The target is the molecular chaperone Tir from a member of the Spirochaetota, possibly a single domain of that protein; chaperones of this name escort the secreted effector Tir before its export.

The target sequence: MNVERIERYLLALAVTYEKVSEDVWIINDPDKGLNQIVLFVDESLLTVRTKVMNYPVTDDKKSLRLFRELLQLNRDLVHGAYAIEDDYIILMDTLELETMDREELQASLDAIGLGLAEHYDRLKQFLPGHEQEA

The binder is a nanobody of 113 residues, numbered here sequentially along the chain shown, and the first parent was: EVQLVESGGGVVQPGGSLRLSCVASRIIVRDRNMAWYRQTPGNQRDWLATILWFGRTDYADSVKGRFTVSRDNAKNTVYLQMNSLRPEDTALYYCRDFEYDYWGQGTLVTVSS

This is the structural model for those sequences.
């Protein structure tokens, strides 16, 4: 079963996770830089999603700079992409369940973890109360 | 530190309904993965329902179709609407925030004929 295979992969990767329904997992593994990563099965896909920041659009000039930055950061990602969903900036990936193996899941989680760890300093300047770059 | 306060428990007859509330402080529930659990004496806490930060909800098979998790961002509150209650639903009910593993103190629900 895909659910059993996904859980076997998560165990083999030694990530700290919690199964919150038959086909939904939350990874919260601070030692690996993985904070509240949601995995869930959607038909033939395993969807990986995490919130990067809350960003309601209130300033068109500032938002243009942020969205340009996100598109540039997407070139650095081996897996997944930054995206906008409602008022959130997210990192997301989708993996085809039929062909996914443990290494592909690991690569997806590694890319998201790296993005959260290394890109945050460039993105935090767009949060309220942070210093803007000149 | 985050505080979660459950309320709305009480005594109800089989087939009845209750709505539990979980009021949060120092976090914004809109931004969180939150869940409801229940516990009977001598047992582990059983997961019931989850509401994820992007709005997806998921339910344990034992409560699917009878329980609904939701939130009211204006009141910073997560709800558990419990319908068609059964005696086996008698338990101490907890809400939980997954990010820092915070738990409330629980609210007691008793379903008895």
């Amino acid at each position: 079963m895909n659910v059993e295979r996904i859980e076997r992969y998560l165990l083999a990767l030694a990530v700290t996770y919690e199964k919150v329904s038959e086909d939904v997992w939350i990874i919260n593994d601070p030692d690996k830089g993985l904070n509240q990563i949601v995995l869930f099965v959607d038909e033939s896909l395993l969807t990986v999603r995490t919130k990067v920041m809350n960003y309601p659009v209130t300033d068109d000039k500032k938002s243009l700079r942020l969205f340009r930055e996100l598109l540039q950061l997407n070139r650095d990602l081996v897996h997944g992409a930054y995206a906008i969903e409602d008022d959130y900036i997210i990192l997301m990936d989708t993996l085809e369940l039929e062909t996914m193996d443990r290494e592909e899941l690991q690569a997806s989680l590694d890319a998201i973890g790296l993005g959260l760890a290394e890109h945050y300093d460039r993105l935090k300047q767009f949060l309220p109360g942070h210093e803007q770059e000149a | 530190e985050v505080q979660l306060v459950e309320s709305g428990g009480g005594v109800v007859q089989p087939g009845g309904s209750l709505r539990l509330s979980c009021v949060a402080s120092r976090i914004i529930v809109r931004d969180r993965n939150m869940a409801w659990y229940r516990q009977t004496p001598g047992n582990q806490r059983d997961w019931l329902a989850t509401i994820l930060w992007f709005g997806r909800t998921d339910y344990a098979d034992s409560v699917k179709g009878r329980f609904t998790v939701s939130r009211d961002n204006a009141k910073n509150t997560v709800y558990l609407q419990m319908n068609s209650l059964r005696p086996e639903d008698t338990a101490l009910y907890y809400c939980r925030d997954f990010e820092y593993d915070y738990w409330g103190q629980g609210t007691l629900v008793t379903v008895s004929s």

All structures here were predicted, and every ranking came from a computer model's judgement of those predicted interfaces, not from a binding measurement.

The site lay mostly on target strands. Its centre was greasy, with V20, V24, I26, V38, F40 and I90, and was interrupted by polar groups such as S21, N28 and Q36. Charge sat around it: acidic E18, D23 and D87, and basic R49 and K51. In the modelled starting complex, the binder's CDR2 set W53 and F54 against the greasy and basic parts, while R56 formed a salt bridge with the target's D23. From CDR3, R96 paired with the target's E18, and F98 packed on V20 and I26. In CDR1, N33 packed on I26 and hydrogen-bonded to Q36.

The first variant carried R96K. R96, in the binder's CDR3, formed a salt bridge with the target's E18, and lysine offered the same positive charge on a different head group. The variant ranked level with the parent in the predictions, so the parent was kept. K96 made only slight contact with E18, and a hydrogen bond from the binder's E99 to the target's N35 disappeared. Retained positive charge near an acidic residue may explain why so little changed, although the weaker contact alone would have suggested a loss.

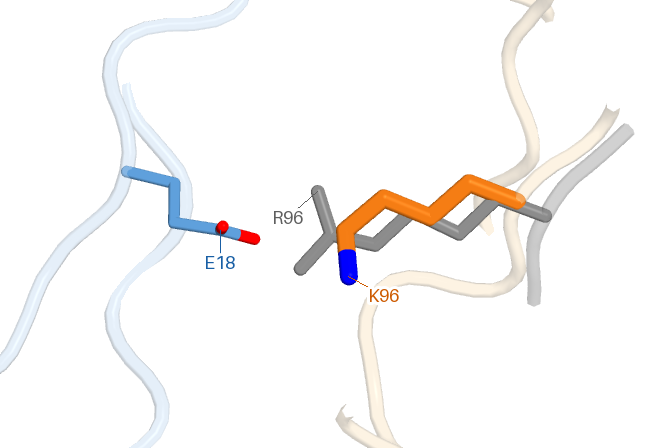
R96K in close-up, with the old side chain gray, the new one orange and the target's E18 blue. These views use one predicted model apiece and draw its polar contacts as dashes; some don't hold up in repeat predictions, and the text doesn't count them.

The next substitution was N33D, in CDR1. N33 packed on the target's I26 and hydrogen-bonded to Q36. Aspartate has almost the same size and shape as asparagine but carries a negative charge. The variant ranked far lower than the parent, which stayed in place, and the model could not settle on a reliable placement for the modified binder. Since size hardly changed, the likely culprit is the charge, which is costly to bury beside a greasy residue such as I26.

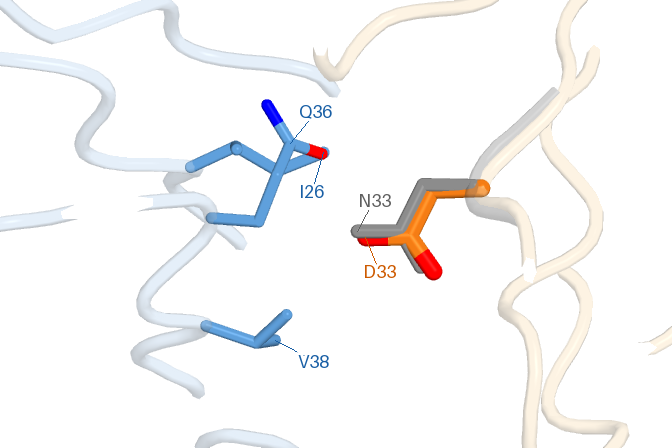
N33D, with the variant laid onto the earlier design's pose, near the target's I26, Q36 and V38.

R30K followed, also in CDR1. R30 touched the target through its backbone, which hydrogen-bonded to Y88; no side-chain contact was listed. The variant's computed rank was about the same, and the parent was again retained. K30 kept the backbone hydrogen bond to Y88. A bond made by the backbone does not depend directly on which side chain is attached, which fits the neutral result.

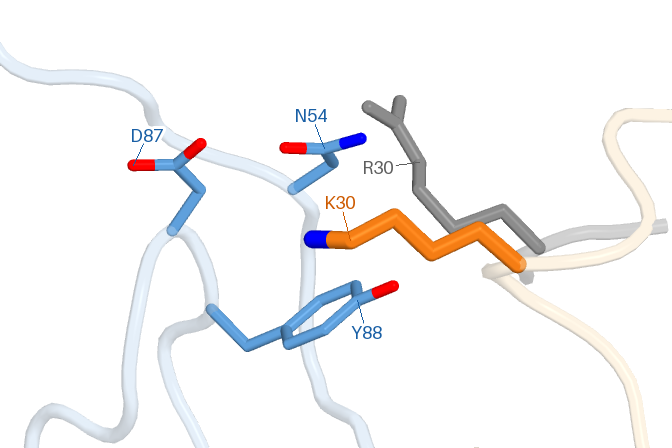
R30K in close-up, with the target's N54, D87 and Y88.

The substitution R96N returned to the CDR3 arginine and its salt bridge with the target's E18. Asparagine is shorter and polar, but uncharged. This variant ranked far lower by prediction, and the parent did not change. No trustworthy pose emerged, so there were no new contacts to compare. Set beside the neutral R96K, the result suggests that positive charge facing E18 matters more than polarity alone, though asparagine is also shorter.

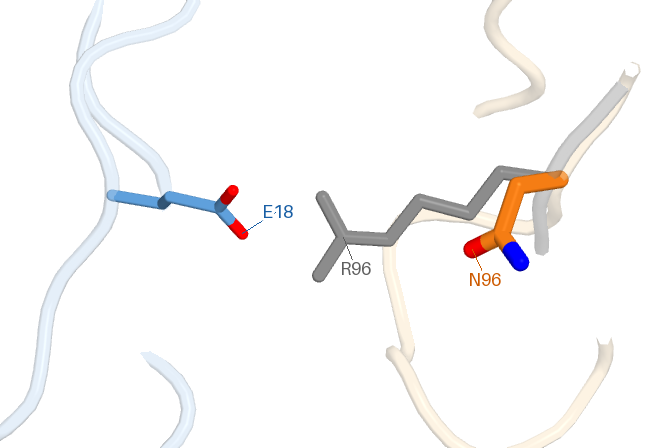
R96N, with the variant laid onto the earlier design's pose, near the target's E18.

D58E lengthened an acidic side chain in CDR2 by one carbon unit. D58 packed on the target's S21 and sat near D23, a residue of like charge. The variant ranked higher than the parent in the model and became the new parent. E58 packed on V20, S21 and V24 and hydrogen-bonded to S21, while elsewhere the binder's D31 now packed on the target's K51. The unfavorable closeness to D23 remained, so the probable gain was reach: a longer side chain could cover more of the surface.

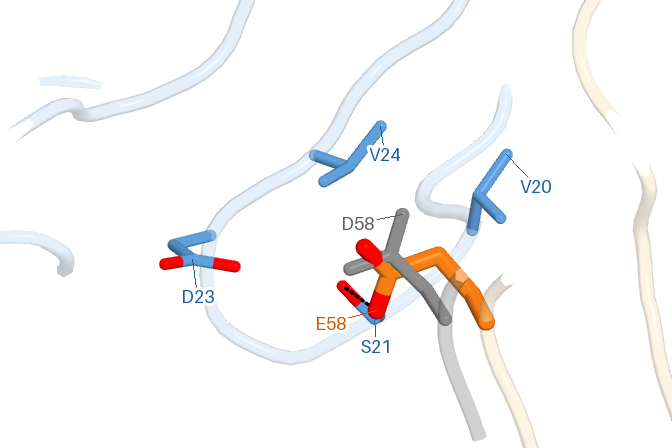
D58E in close-up, with the target's V20, S21, D23 and V24.

With E58 in place, F98L replaced an aromatic CDR3 side chain with a smaller aliphatic one. F98 packed on the target's E18 and I26, and its backbone hydrogen-bonded to Q36. The variant ranked lower in the predictions, a plain loss though not among the largest, and the E58 design remained the parent. L98 only grazed I26 and Q36. Contacts also vanished elsewhere: D31 with K51, L52 with I26, and E99 with N35. Leucine is greasy too, so the loss probably reflects the missing bulk and flat face of the ring.

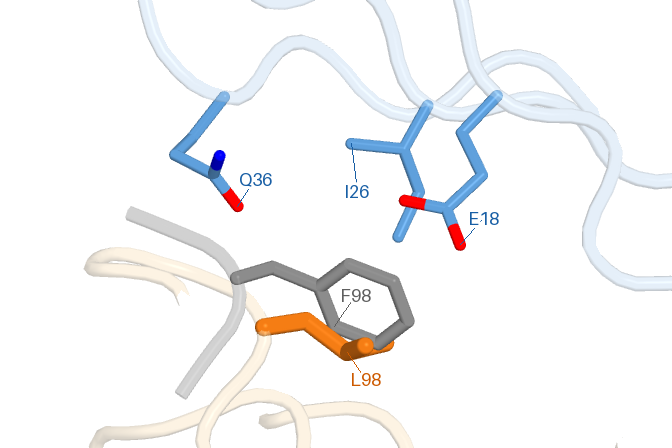
F98L in close-up, with the target's E18, I26 and Q36.

R96E reversed the charge at the position that paired with the target's E18. The variant ranked far lower by computation, the parent was unchanged, and the binder's position on the target could not be predicted with confidence. Here two negative charges would face each other, and repulsion is the natural inference. Across the position, lysine held level while the neutral and acidic replacements both fell heavily.

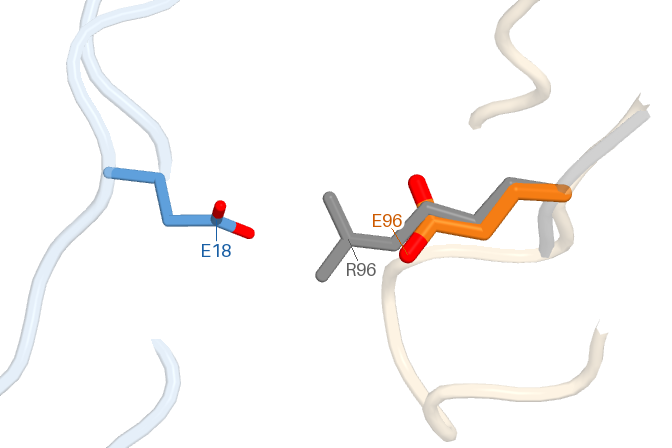
R96E, with the variant laid onto the earlier design's pose, near the target's E18.

T50Y put a large aromatic side chain in place of a small one in CDR2. The binder's T50 packed on the target's V20. The variant ranked far lower than its parent in the model, and the substitution was not carried forward. The prediction gave no dependable complex. A plausible reason is size, since a side chain as large as tyrosine may not fit where threonine had rested against V20.

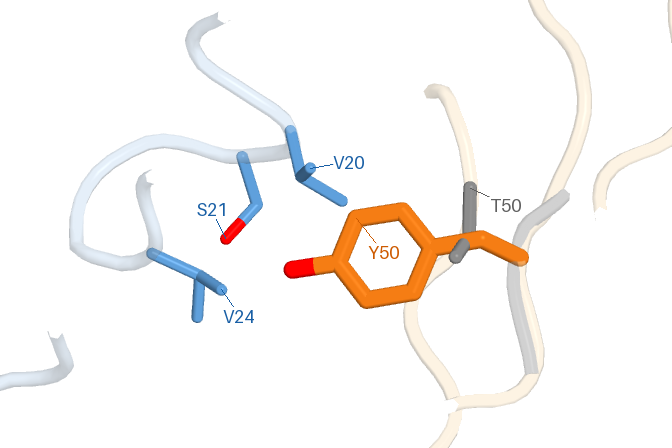
T50Y, with the variant laid onto the earlier design's pose, near the target's V20, S21 and V24.

F54Q exchanged another CDR2 aromatic for a polar amide. F54 packed on the target's V38, F40 and R49. The predicted rank dropped far below the parent's, and the parent stood. Its pose, too, was left uncertain. Glutamine has neither the ring nor the greasy character that suited V38 and F40, and that loss is the simplest explanation.

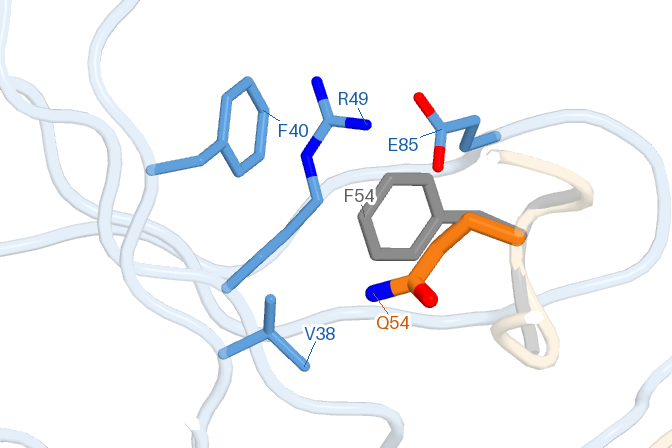
F54Q, with the variant laid onto the earlier design's pose, near the target's V38, F40, R49 and E85.

W53F kept an aromatic ring in CDR2 but made it smaller. W53 packed on the target's R49, T50, K51, Y88 and I90. The variant was predicted to rank higher, and F53 joined E58 in the new parent. F53 kept all those neighbors and added V38. Elsewhere, the binder's R30 gained a salt bridge with the target's D87. The smaller ring may simply have fitted this mixed surface better; how far the new salt bridge contributed cannot be separated.

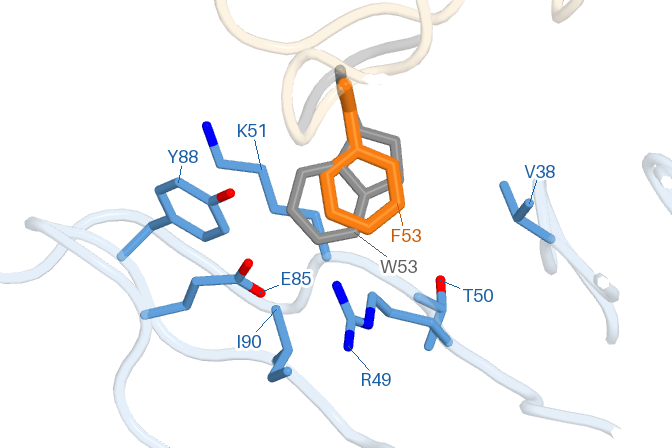
W53F in close-up, with the target's V38, R49, T50, K51, E85, Y88 and I90.

In L52R, a greasy CDR2 side chain gave way to a long, positively charged one. L52 packed on the target's V38. The variant ranked far lower in the modelled comparison, leaving the parent as it was, and the interface could not be placed reliably. Arginine's charge is poorly matched to a valine, which offers it no partner.

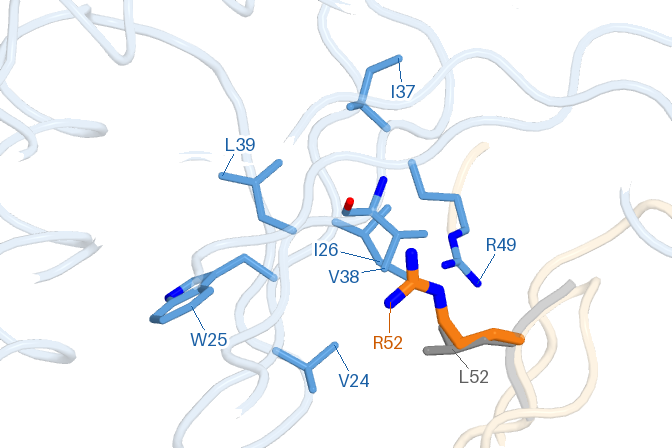
L52R, with the variant laid onto the earlier design's pose, near the target's V24, W25, I26, I37, V38, L39 and R49.

F53Y then added a single hydroxyl group to the newly introduced phenylalanine. F53 packed on the target's V38, R49, T50, K51, Y88 and I90. Despite the small change, the variant ranked far lower than the parent by prediction and was set aside. Y53 kept only its packing on K51. The added polar group may have disturbed a ring resting partly on greasy residues, but the contacts show what was lost more clearly than why.

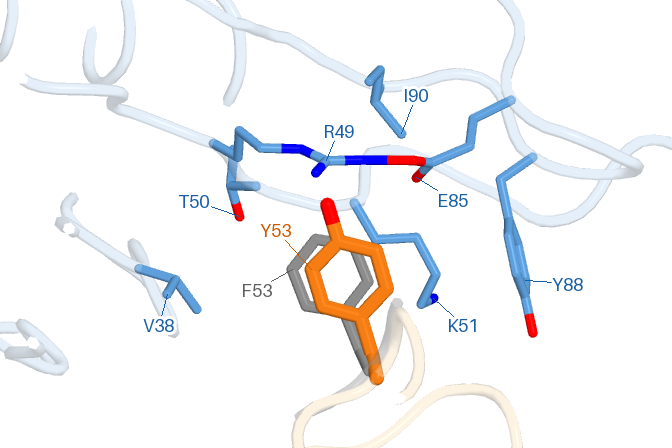
F53Y in close-up, with the target's V38, R49, T50, K51, E85, Y88 and I90.

F98Y made the same chemical change in CDR3. F98 packed on the target's E18, V20 and I26, and its backbone hydrogen-bonded to Q36. This variant ranked higher in the model, and Y98 entered the parent alongside E58 and F53. Y98 kept the packing on E18, V20 and I26, though the backbone bond to Q36 was no longer seen. The binder's framework residue Y37 gained a hydrogen bond to E18. Tyrosine preserved the aromatic face while adding polarity near an acidic residue, which may have helped, but the new bond belonged to Y37, not to Y98 itself.

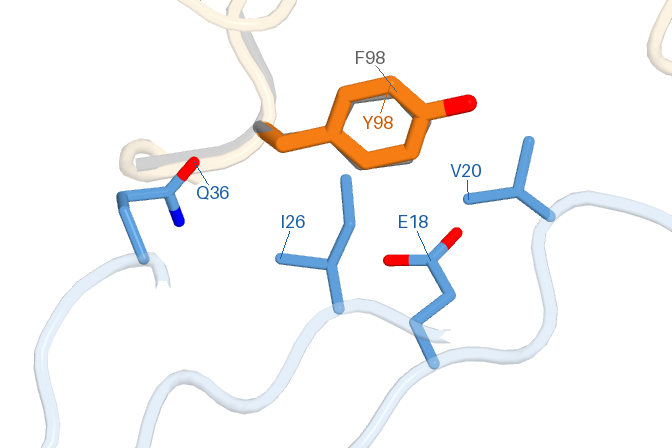
F98Y in close-up, with the target's E18, V20, I26 and Q36.

D31Y replaced a CDR1 acid with a bulky, uncharged aromatic. D31 packed on the target's K51 and formed a salt bridge with it. The variant's computed rank fell far below the parent's, so D31 was retained, and no convincing pose was found. Loss of the negative charge opposite K51 is a reasonable explanation, although the added bulk may have mattered as well.

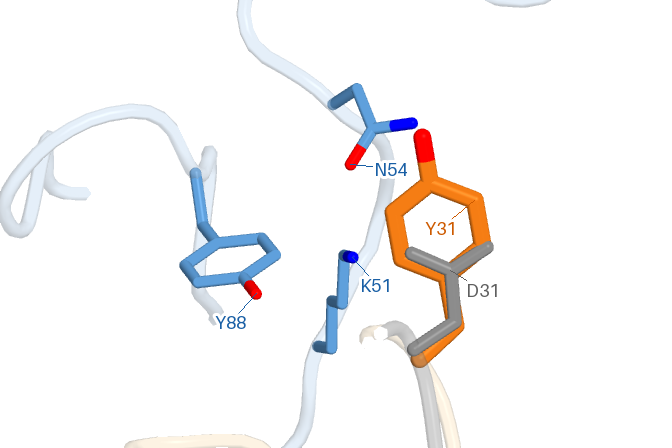
D31Y, with the variant laid onto the earlier design's pose, near the target's K51, N54 and Y88.

N33D was tried again, now beside E58, F53 and Y98. N33 still packed on the target's I26 and hydrogen-bonded to Q36. The variant once more ranked far lower in the predictions, and the parent kept its asparagine. As before, the binder could not be positioned with confidence. The altered surroundings had not made the acid acceptable, which is consistent with a cost for placing charge there.

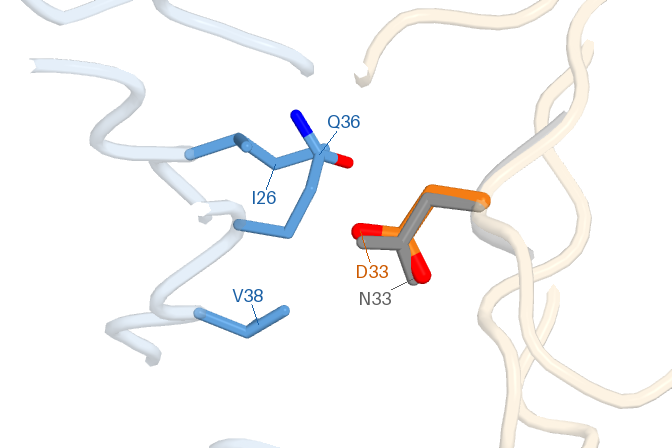
N33D in the later parent, with the variant laid onto the earlier design's pose, near the target's I26, Q36 and V38.

I28T changed a greasy CDR1 residue to a smaller polar one. I28 had no steady contact with the target. The variant ranked about level with the parent by computation, and the parent was left alone. T28 made no steady contact either, so a neutral result was unsurprising.

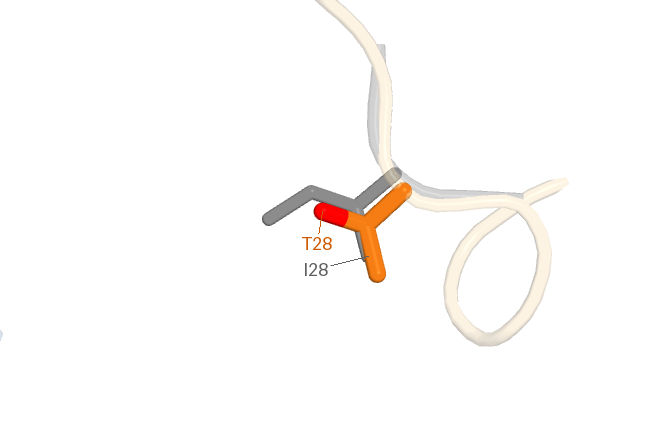
I28T in close-up, with no target residue close enough to be drawn.

L52G removed the side chain that packed on the target's V38. The variant ranked far lower than the parent in the model, which therefore kept L52. Again the predicted placement was not dependable. Glycine offers nothing to fill the space against V38, and it can also loosen the backbone; the result does not separate these effects.

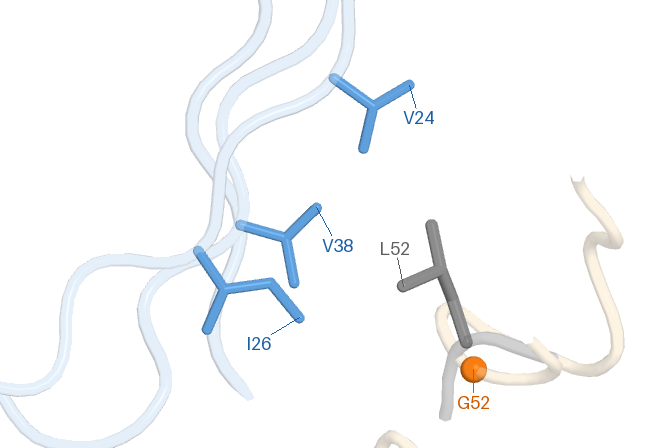
L52G, with the variant laid onto the earlier design's pose, near the target's V24, I26 and V38.

The best design overall was therefore the parent carrying D58E, W53F and F98Y, which ranked far higher than the starting nanobody in the predictions.

The final sequence: EVQLVESGGGVVQPGGSLRLSCVASRIIVRDRNMAWYRQTPGNQRDWLATILFFGRTEYADSVKGRFTVSRDNAKNTVYLQMNSLRPEDTALYYCRDYEYDYWGQGTLVTVSS

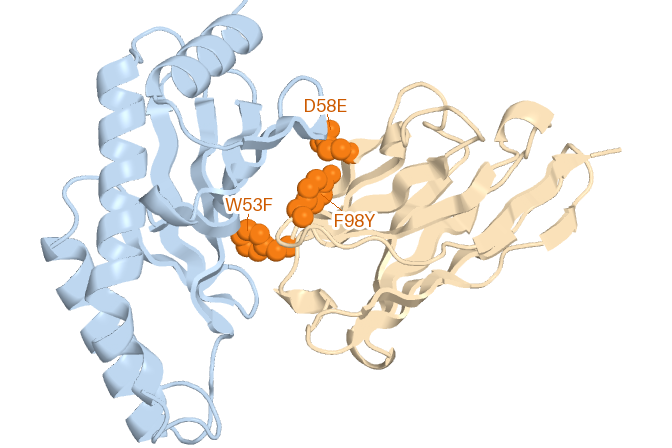
The whole final complex, with the target pale blue, the binder pale orange and the side chains that differ from the start shown as orange spheres.

For this target, the predictions favor a binder with a greasy, aromatic centre framed by well-matched charges. In CDR2, position 53 favored phenylalanine over tryptophan, and tyrosine fared badly; position 54 did better with phenylalanine than with polar glutamine, against the target's V38 and F40. Position 52 wanted a greasy side chain of leucine's kind against V38, neither charged nor absent. Position 50 favored small threonine over bulky tyrosine beside V20, and position 58 favored the longer acid, despite its closeness to D23.

In CDR3, position 98 called for an aromatic ring, with tyrosine ahead of phenylalanine and leucine behind both. Position 96 needed positive charge toward the target's E18, and arginine and lysine served about equally. In CDR1, position 33 favored a neutral amide that could pack on I26 and bond to Q36, while position 31 favored an acid facing K51 over tyrosine. R56, paired with D23, was never varied, so its importance remains untested. Position 30 tolerated lysine early on, but that swap was not repeated after R30 gained its salt bridge with D87.

What to avoid, on this evidence, is an acid at 33 or 96, a polar replacement for the ring at 54, and the assumption that one swap behaves alike everywhere: the same added hydroxyl was favored at 98 and strongly disfavored at 53.